# Side-chain replacements in a nanobody against an Acinetobacter nuclease-domain protein

A surface that mixes acidic and basic side chains with exposed hydrophobic groups poses an awkward problem: a binder must cover the nonpolar parts without burying a charge that lacks a partner. The site considered here, on a Phage-Barnase-EndoU-ColicinE5/D-RelE like nuclease 3 domain-containing protein from Acinetobacter, spreads such a mixture across strands, helices and loops. The binder is a 122-residue nanobody.

Target sequence: MTTINNSENLIEKVGGIDRAIALEAMLQKHAVPEGWKISIINGMWHRSSVGFTHSDLRTAISEHDEFKVGDLVVHPKFDNKKIYEIIKIKGDLFTVFYDRNSHSFRSDLRHATPSEIKAGHRLEAERHG

Starting nanobody: EVQLVESGGGLVQPGGSLTLSCAASGFRSILLYMAWYRQAPGKKRELVAGIRISGSTTYMDSVKGRFTISRDNAKNSVYLQMNSLRAEDTAVYYCARNNGYHGNYSSDNLSWGQGTLVTVSS

Co-folded model of the target and the binder:
Amino acid sequence: MTTINNSENLIEKVGGIDRAIALEAMLQKHAVPEGWKISIINGMWHRSSVGFTHSDLRTAISEHDEFKVGDLVVHPKFDNKKIYEIIKIKGDLFTVFYDRNSHSFRSDLRHATPSEIKAGHRLEAERHG
Amino acid sequence: EVQLVESGGGLVQPGGSLTLSCAASGFRSILLYMAWYRQAPGKKRELVAGIRISGSTTYMDSVKGRFTISRDNAKNSVYLQMNSLRAEDTAVYYCARNNGYHGNYSSDNLSWGQGTLVTVSS
């Protein structure tokens, strides 16, 4: 079994970024000792002899939000639903590619979700109760 | 939902060449990140080559210089040109669409075709 040293794999293992953030907040709120290793069983965390630490989770969350060349992104506030590849990052100015190079600011972008990537375009967020 | 159909596999002698094709159907958007994987009997499926939207490519070390991945977005197709084939290239080859946003080609986020058999034997 591959150890969980890849931040993207850890995010997927805990059920996605939203679940990872919620788990991190819960570990912080309950002051779970930093040295404990944690596993997820049936959607619930448990102390374990294997698994990841609170620090591993925080690192994974931080790295998930960072944009890198090659990432797939969308423009959530623009009137277009295309998925772009990041080609170049220079400060806050990004070169992105759909069928040609174009420019976007960091604040214009978010990562495409797995559902959006499967669909091949940005999906509109649904209202939640 | 996208469906991926591979073709072009067959029997070839060592040193020979084959071109594999992968056509996507049921899909109206660009293919995003695409890859070829292969699986030999008794072995794990492994990444052979990948291609990004921009045309940027990656290859496993043992196929560099022999295999070329390419894409044709107008035809919703991806190709693998395989030259200088060796017995160890014998495997079922799978076209895959990477559904992960970072392009790390993790198997957990892939959509797969049915595969096409390549046999390299004298």

All structures and binding outcomes come from computer modelling, and none is measured. Residues are numbered sequentially along each chain, not by an antibody scheme. Each mutant is made from, and compared with, the best design so far, called the parent.

## N99Y

N99Y, in CDR3, is predicted to improve binding. Asn99 lies against target Lys118 alone, whereas tyrosine also covers Pro114 and Ile117 of the same helix. The broad ring probably suits the nonpolar surface formed by proline, isoleucine and the hydrocarbon stem of lysine. This mutant becomes the parent.

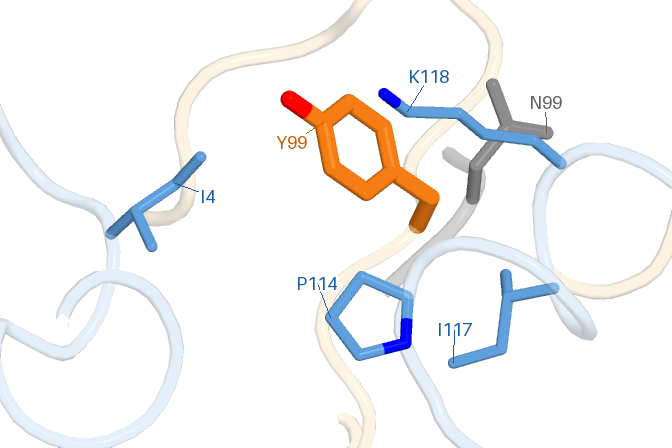
N99Y, with the old side chain in gray, the new one in orange and target Ile4, Pro114, Ile117 and Lys118 in blue. Throughout, dashed lines are the polar contacts of just the one model drawn; the discussion ignores those that don't recur across predictions.

## R52E

The CDR2 replacement R52E comes out far behind in the prediction. Arg52 rests against target Glu85 in the parent, but the mutant cannot be placed reliably on the target. Reversing the charge would put one carboxylate beside another, so repulsion is a likely cause.

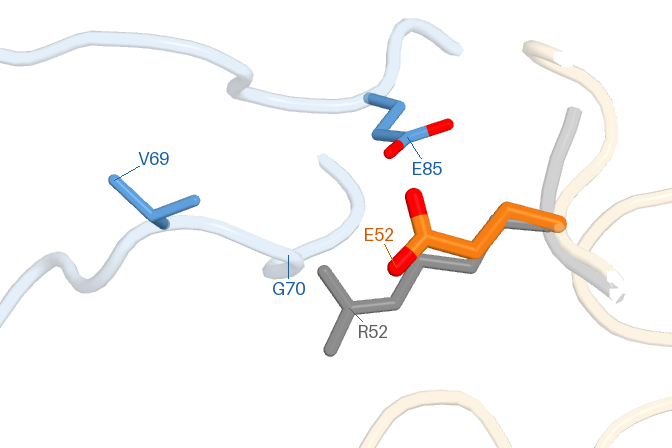
R52E overlaid on the parent's pose, near target Val69, Gly70 and Glu85.

## R52N+Y101K

Combining R52N in CDR2 with Y101K in CDR3 is predicted to impair binding severely. In the parent, Arg52 meets target Glu85, while Tyr101 lies against target Glu8 and His111 and forms a backbone-to-backbone hydrogen bond with Leu72. No dependable binding mode emerges for the mutant. Loss of the arginine, the aromatic ring or both could be responsible.

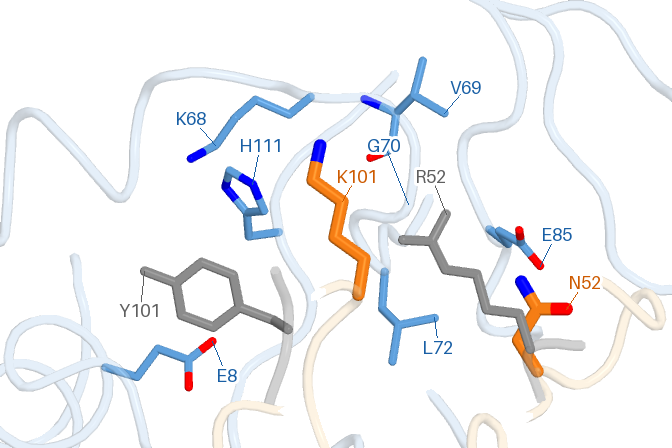
R52N+Y101K overlaid on the parent's pose, with target residues including Glu8, Leu72, Glu85 and His111.

## I53L+H102R

The mutant with I53L in CDR2 and H102R in CDR3 comes out ahead in the prediction. Leu53 behaves much like isoleucine, keeping the backbone hydrogen bond to target Glu85 and the contact with Phe97. His102 hydrogen-bonds to target Asp71; arginine makes a salt bridge there, bonds to the backbone of Glu66 and touches Ile4 and the similarly charged Lys68.

Elsewhere, binder Arg52 gains a salt bridge to Glu85 and binder Ser29 a hydrogen bond to the target's Gly120 backbone, while Tyr101 loses its backbone bond to target Leu72. The contacts point to Arg102, but neither replacement is tested alone. Both are carried forward.

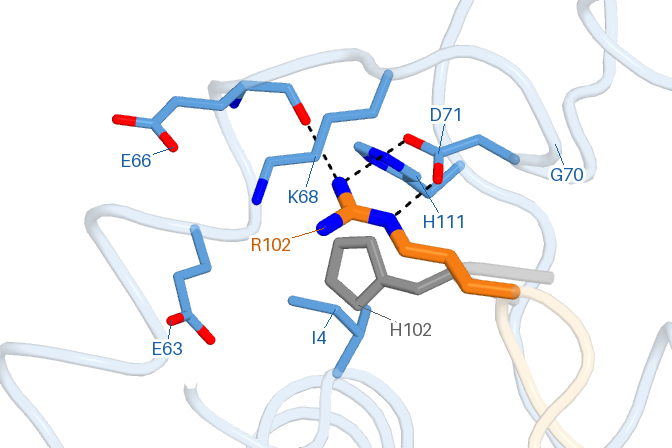
H102R among target residues including Ile4, Glu66, Lys68 and Asp71.

## Y33T+N98I

Y33T in CDR1 and N98I in CDR3 are together predicted to improve binding. Tyr33 hydrogen-bonds to the backbone of target Gly70 and leans on Leu72 and Glu85, whereas threonine only grazes Leu72. Asn98 has no persistent partner, and isoleucine just brushes target Ile117.

Binder Arg52 now takes over the bond to Gly70, giving up its salt bridge to Glu85. Tyr101 regains its backbone bond to Leu72, and Arg102 loses its packing against target Asp71 but keeps the salt bridge. A smaller residue at 33 may let its neighbours settle better, although Ile98 could also contribute. The pair is kept in the new parent.

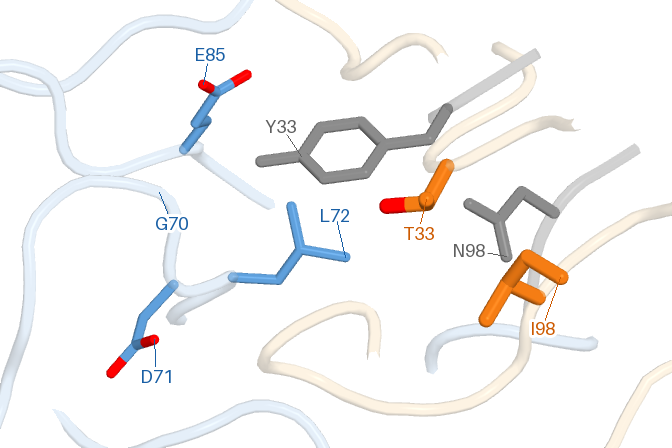
Y33T+N98I with target Gly70, Asp71, Leu72 and Glu85.

## R102L

R102L is predicted to impair binding greatly. Leucine can form neither the salt bridge to target Asp71 nor the hydrogen bond to the Glu66 backbone, and lies against Glu8 and Glu63 instead. The nanobody shifts, and its Arg52 loses the bond to target Gly70. This acidic region appears to need a long, positive hydrogen-bond donor, even with Lys68 nearby.

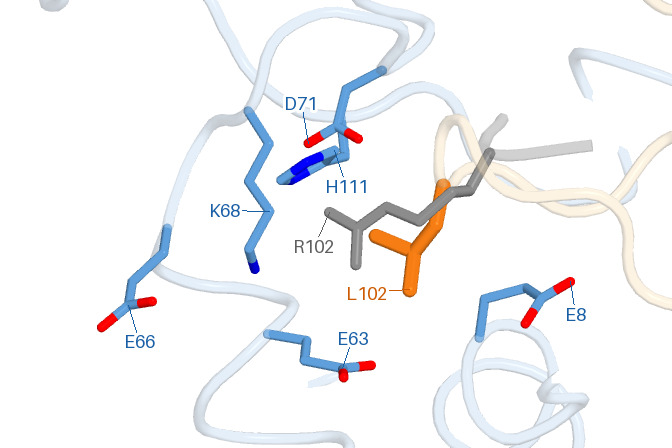
R102L with target residues including Glu8, Glu63, Glu66 and Asp71.

## L32F

With L32F in CDR1, the design falls behind in the prediction. Phenylalanine keeps leucine's contacts with target Leu72, Ile83 and Ile117 and adds Gly120. However, binder Ser29 comes away from Gly120, and Tyr101 loses its packing against Leu72 while gaining a backbone hydrogen bond to target Glu8. The ring is suitably hydrophobic, but its bulk may displace neighbouring contacts.

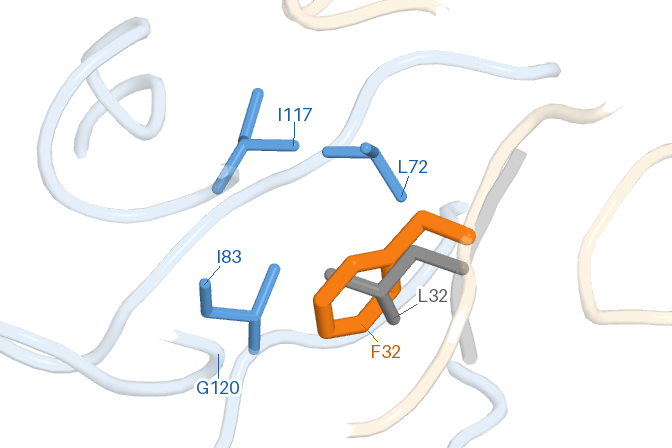
L32F beside target Leu72, Ile83, Ile117 and Gly120.

## Y99D+R102N

The CDR3 pair Y99D+R102N comes out far behind in the prediction. Aspartate still meets target Ile117 and Lys118 but no longer covers Pro114. Asn102 makes only glancing contact with target Asp71, lacking arginine's salt bridge and its bond to Glu66. Both losses plausibly matter, and new packing between binder Arg97 and Lys118 does not make up for them.

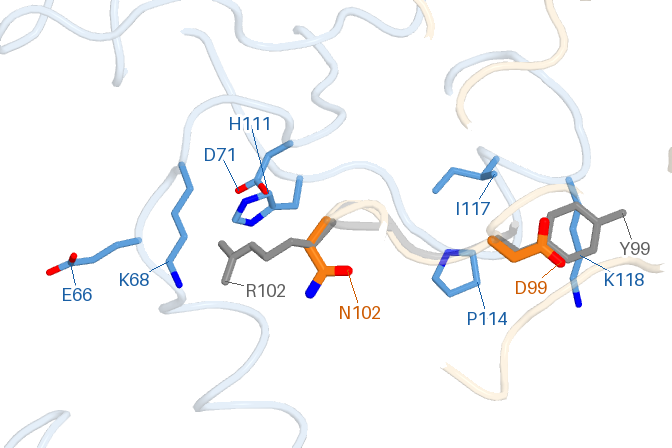
Y99D+R102N with target residues including Glu66, Asp71, Pro114, Ile117 and Lys118.

## I98T+S107T

I98T+S107T, also in CDR3, is predicted to impair binding. Residue 98 skims target Ile117 before and after, and residue 107 has no lasting contact in either form. Binder Tyr101 exchanges its packing against target Leu72 for a backbone hydrogen bond to Glu8. Contacts at the replaced positions do not explain the result.

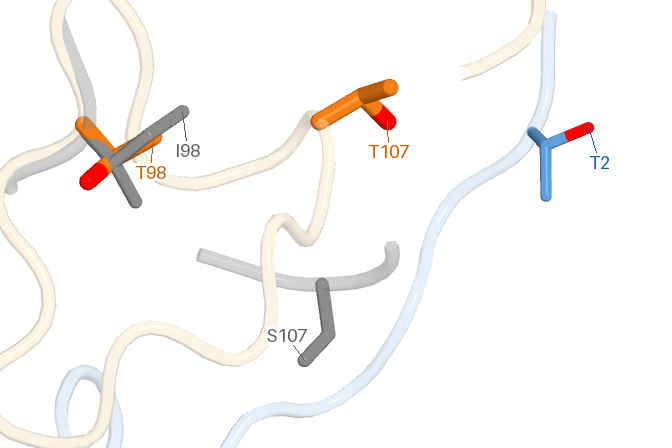
I98T+S107T with target Thr2, the parent overlaid on the mutant's pose.

## R52N+S54R

The prediction puts the CDR2 mutant R52N+S54R far behind. In the parent, Arg52 bonds to the target's Gly70 backbone, while Ser54 holds target Glu85 through both backbone and hydroxyl and touches Phe97. The mutant has no trustworthy placement. An arginine at 54 apparently cannot stand in for the one at 52, and may itself be disruptive.

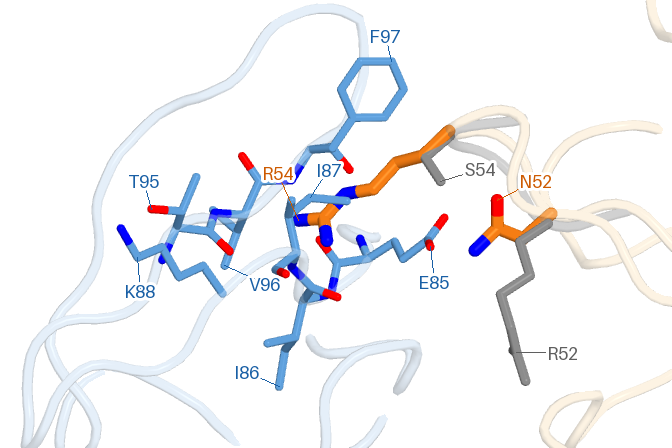
R52N+S54R overlaid on the parent's pose, near target residues including Glu85, Ile87 and Phe97.

## L53G

L53G is predicted to impair binding sharply. Glycine retains the backbone hydrogen bond to target Glu85 but loses leucine's contacts with target Phe97 and Tyr98, and binder Phe27 parts from target Ala119. Hydrophobic cover of these aromatic rings therefore seems important, though glycine may also loosen CDR2.

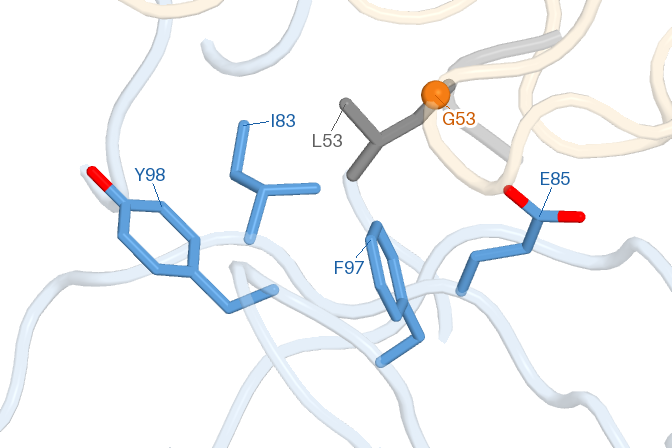
L53G beside target Ile83, Glu85, Phe97 and Tyr98.

## S107H+N109H

Introducing S107H+N109H into CDR3 leaves the mutant behind in the prediction. Neither original residue engages the target consistently in the parent. His107 remains free, while His109 touches and hydrogen-bonds to target Asn9. The added contact brings no net benefit, and the cause of the decline is not evident.

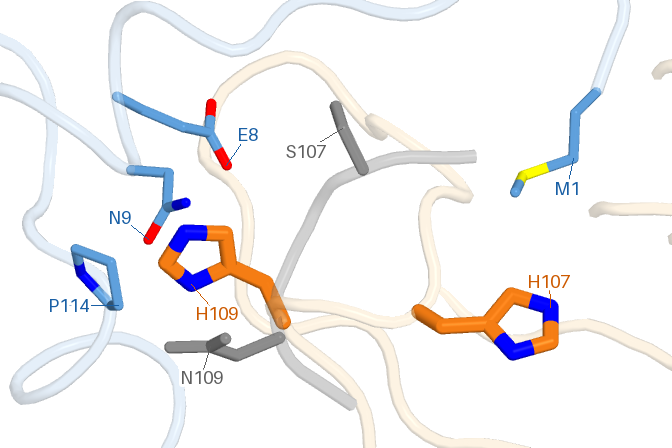
S107H+N109H with target Met1, Glu8, Asn9 and Pro114, the parent overlaid on the mutant's pose.

## L32G+S107E

L32G in CDR1, paired with S107E in CDR3, is predicted to impair binding. Of leucine's contacts with target Leu72, Ile83 and Ile117, glycine keeps only a trace at Leu72, and Glu107, like serine, finds no regular partner. Binder Ile30 gains contact with target Ile83 and Gly120, and binder Arg97 with Lys118, perhaps cushioning the loss. The uncovered hydrophobic patch is a plausible cause, but an effect of Glu107 is not excluded.

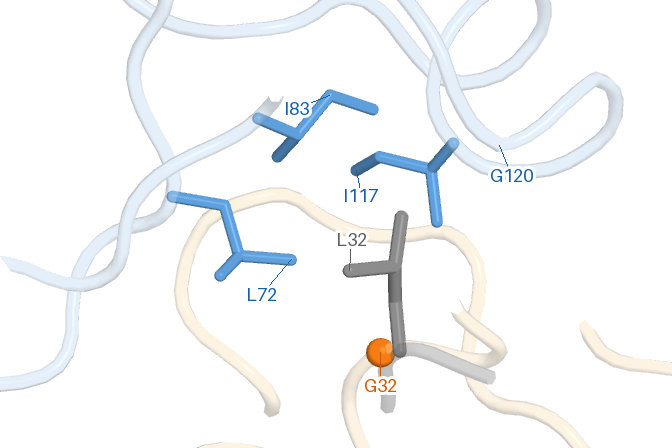
L32G beside target Leu72, Ile83, Ile117 and Gly120.

## R52S+S54I

R52S+S54I comes out far behind the parent in the prediction. No reliable complex is obtained, so the explanation rests on the parent's contacts. Serine is probably too short to reach target Gly70 as Arg52 does, and isoleucine lacks the hydroxyl that Ser54 offers target Glu85. The two effects cannot be separated.

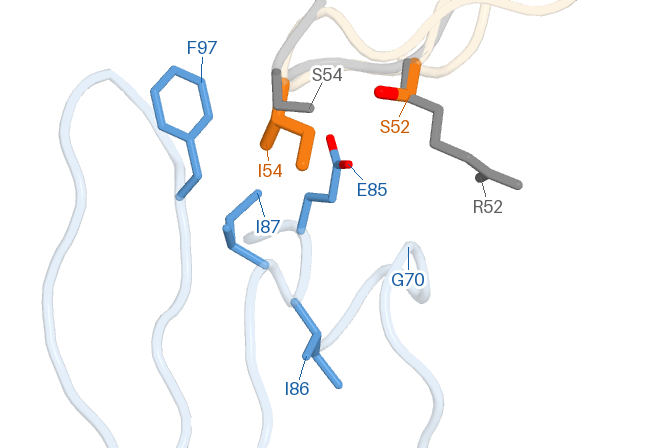
R52S+S54I overlaid on the parent's pose, near target residues including Gly70, Glu85 and Phe97.

## L53F+S54R

Together, L53F and S54R are predicted to impair binding heavily. Phe53 touches target Phe97 but loses Tyr98. Arg54 forms a salt bridge with target Glu85 and meets Ile87, yet the hydrogen bonds that Leu53 and Ser54 make to Glu85 are gone.

The nanobody moves: its Tyr101 and Asn109 gain contacts, while CDR1 residues Phe27, Ser29 and Leu32 lose target Ala119, Gly120 and Ile83, respectively. The larger side chains likely prevent CDR2 from approaching closely, a cost that the salt bridge does not repay.

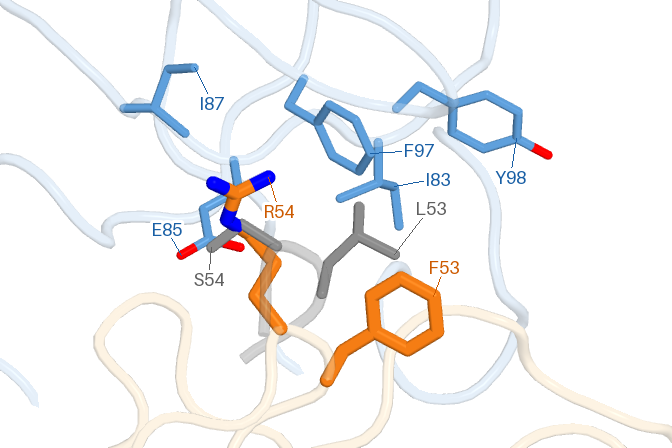
L53F+S54R with target Ile83, Glu85, Ile87, Phe97 and Tyr98.

## L32Y+Y99R

The mutant L32Y+Y99R, altered in CDR1 and CDR3, falls far behind in the prediction. The parent's Leu32 and Tyr99 both rest on target Ile117, but the mutant's position is too uncertain to assign contacts. A hydroxyl in the hydrophobic patch and a positive charge near target Lys118 could each be unfavorable.

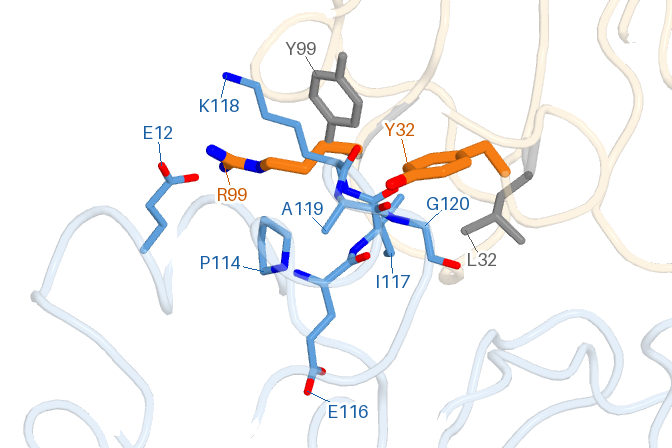
L32Y+Y99R overlaid on the parent's pose, near target residues including Pro114, Ile117, Lys118 and Gly120.

## N109Y

N109Y is predicted to impair binding. Where asparagine has no stable partner, tyrosine reaches target Glu12 and Pro114, but binder Tyr101 loses its packing against target Leu72. The new peripheral contact may come at the expense of a more useful central one.

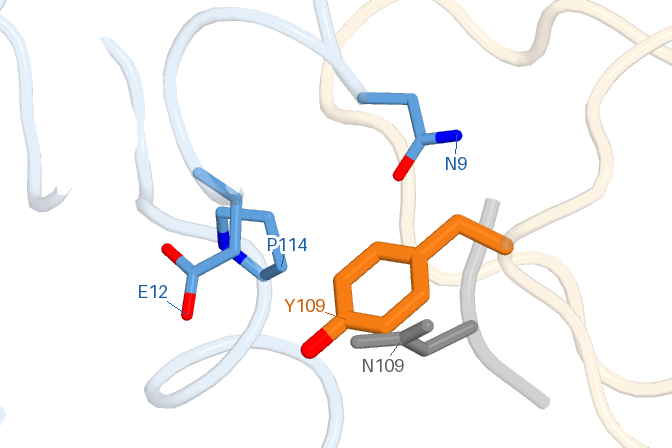
N109Y beside target Asn9, Glu12 and Pro114.

## The best design and what the target favors

The best design carries Y33T+I53L+N98I+N99Y+H102R. It comes out far ahead of the starting nanobody in the prediction, and its interface is modelled with confidence.

Final nanobody: EVQLVESGGGLVQPGGSLTLSCAASGFRSILLTMAWYRQAPGKKRELVAGIRLSGSTTYMDSVKGRFTISRDNAKNSVYLQMNSLRAEDTAVYYCARIYGYRGNYSSDNLSWGQGTLVTVSS

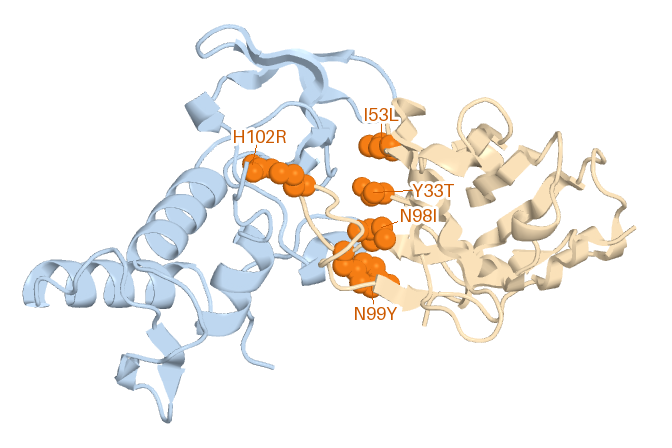
The final complex, with the target in pale blue, the binder in pale orange and side chains that differ from the start as orange spheres.

On the nonpolar parts of the site, the predictions favor side chains of matching size. Binder Leu32 covers target Leu72, Ile83 and Ile117, where phenylalanine fares worse. Binder Leu53 covers target Phe97 and Tyr98, and the ring of binder Tyr99 spans target Pro114, Ile117 and Lys118. Phe27, Ser29 and Ile30 of CDR1 add contacts whose importance is untested.

On the polar parts, they favor arginine at binder position 52, beside target Gly70 and Glu85, and at 102, paired with target Asp71. A small hydrogen-bond donor, Ser54, appears to suit Glu85. Binder Tyr101 and Arg97 bond to the target backbone, the former at Leu72 and the latter at Ile117 and Lys118. Thr33 and Ile98 are supported only as a pair.

The predictions argue against removing the arginine at 52 or 102, cutting the interface leucines back to glycine, or crowding positions 53 and 54 with bulky residues. They also give no support to a ring at 109, where every mutant with added contacts comes out behind.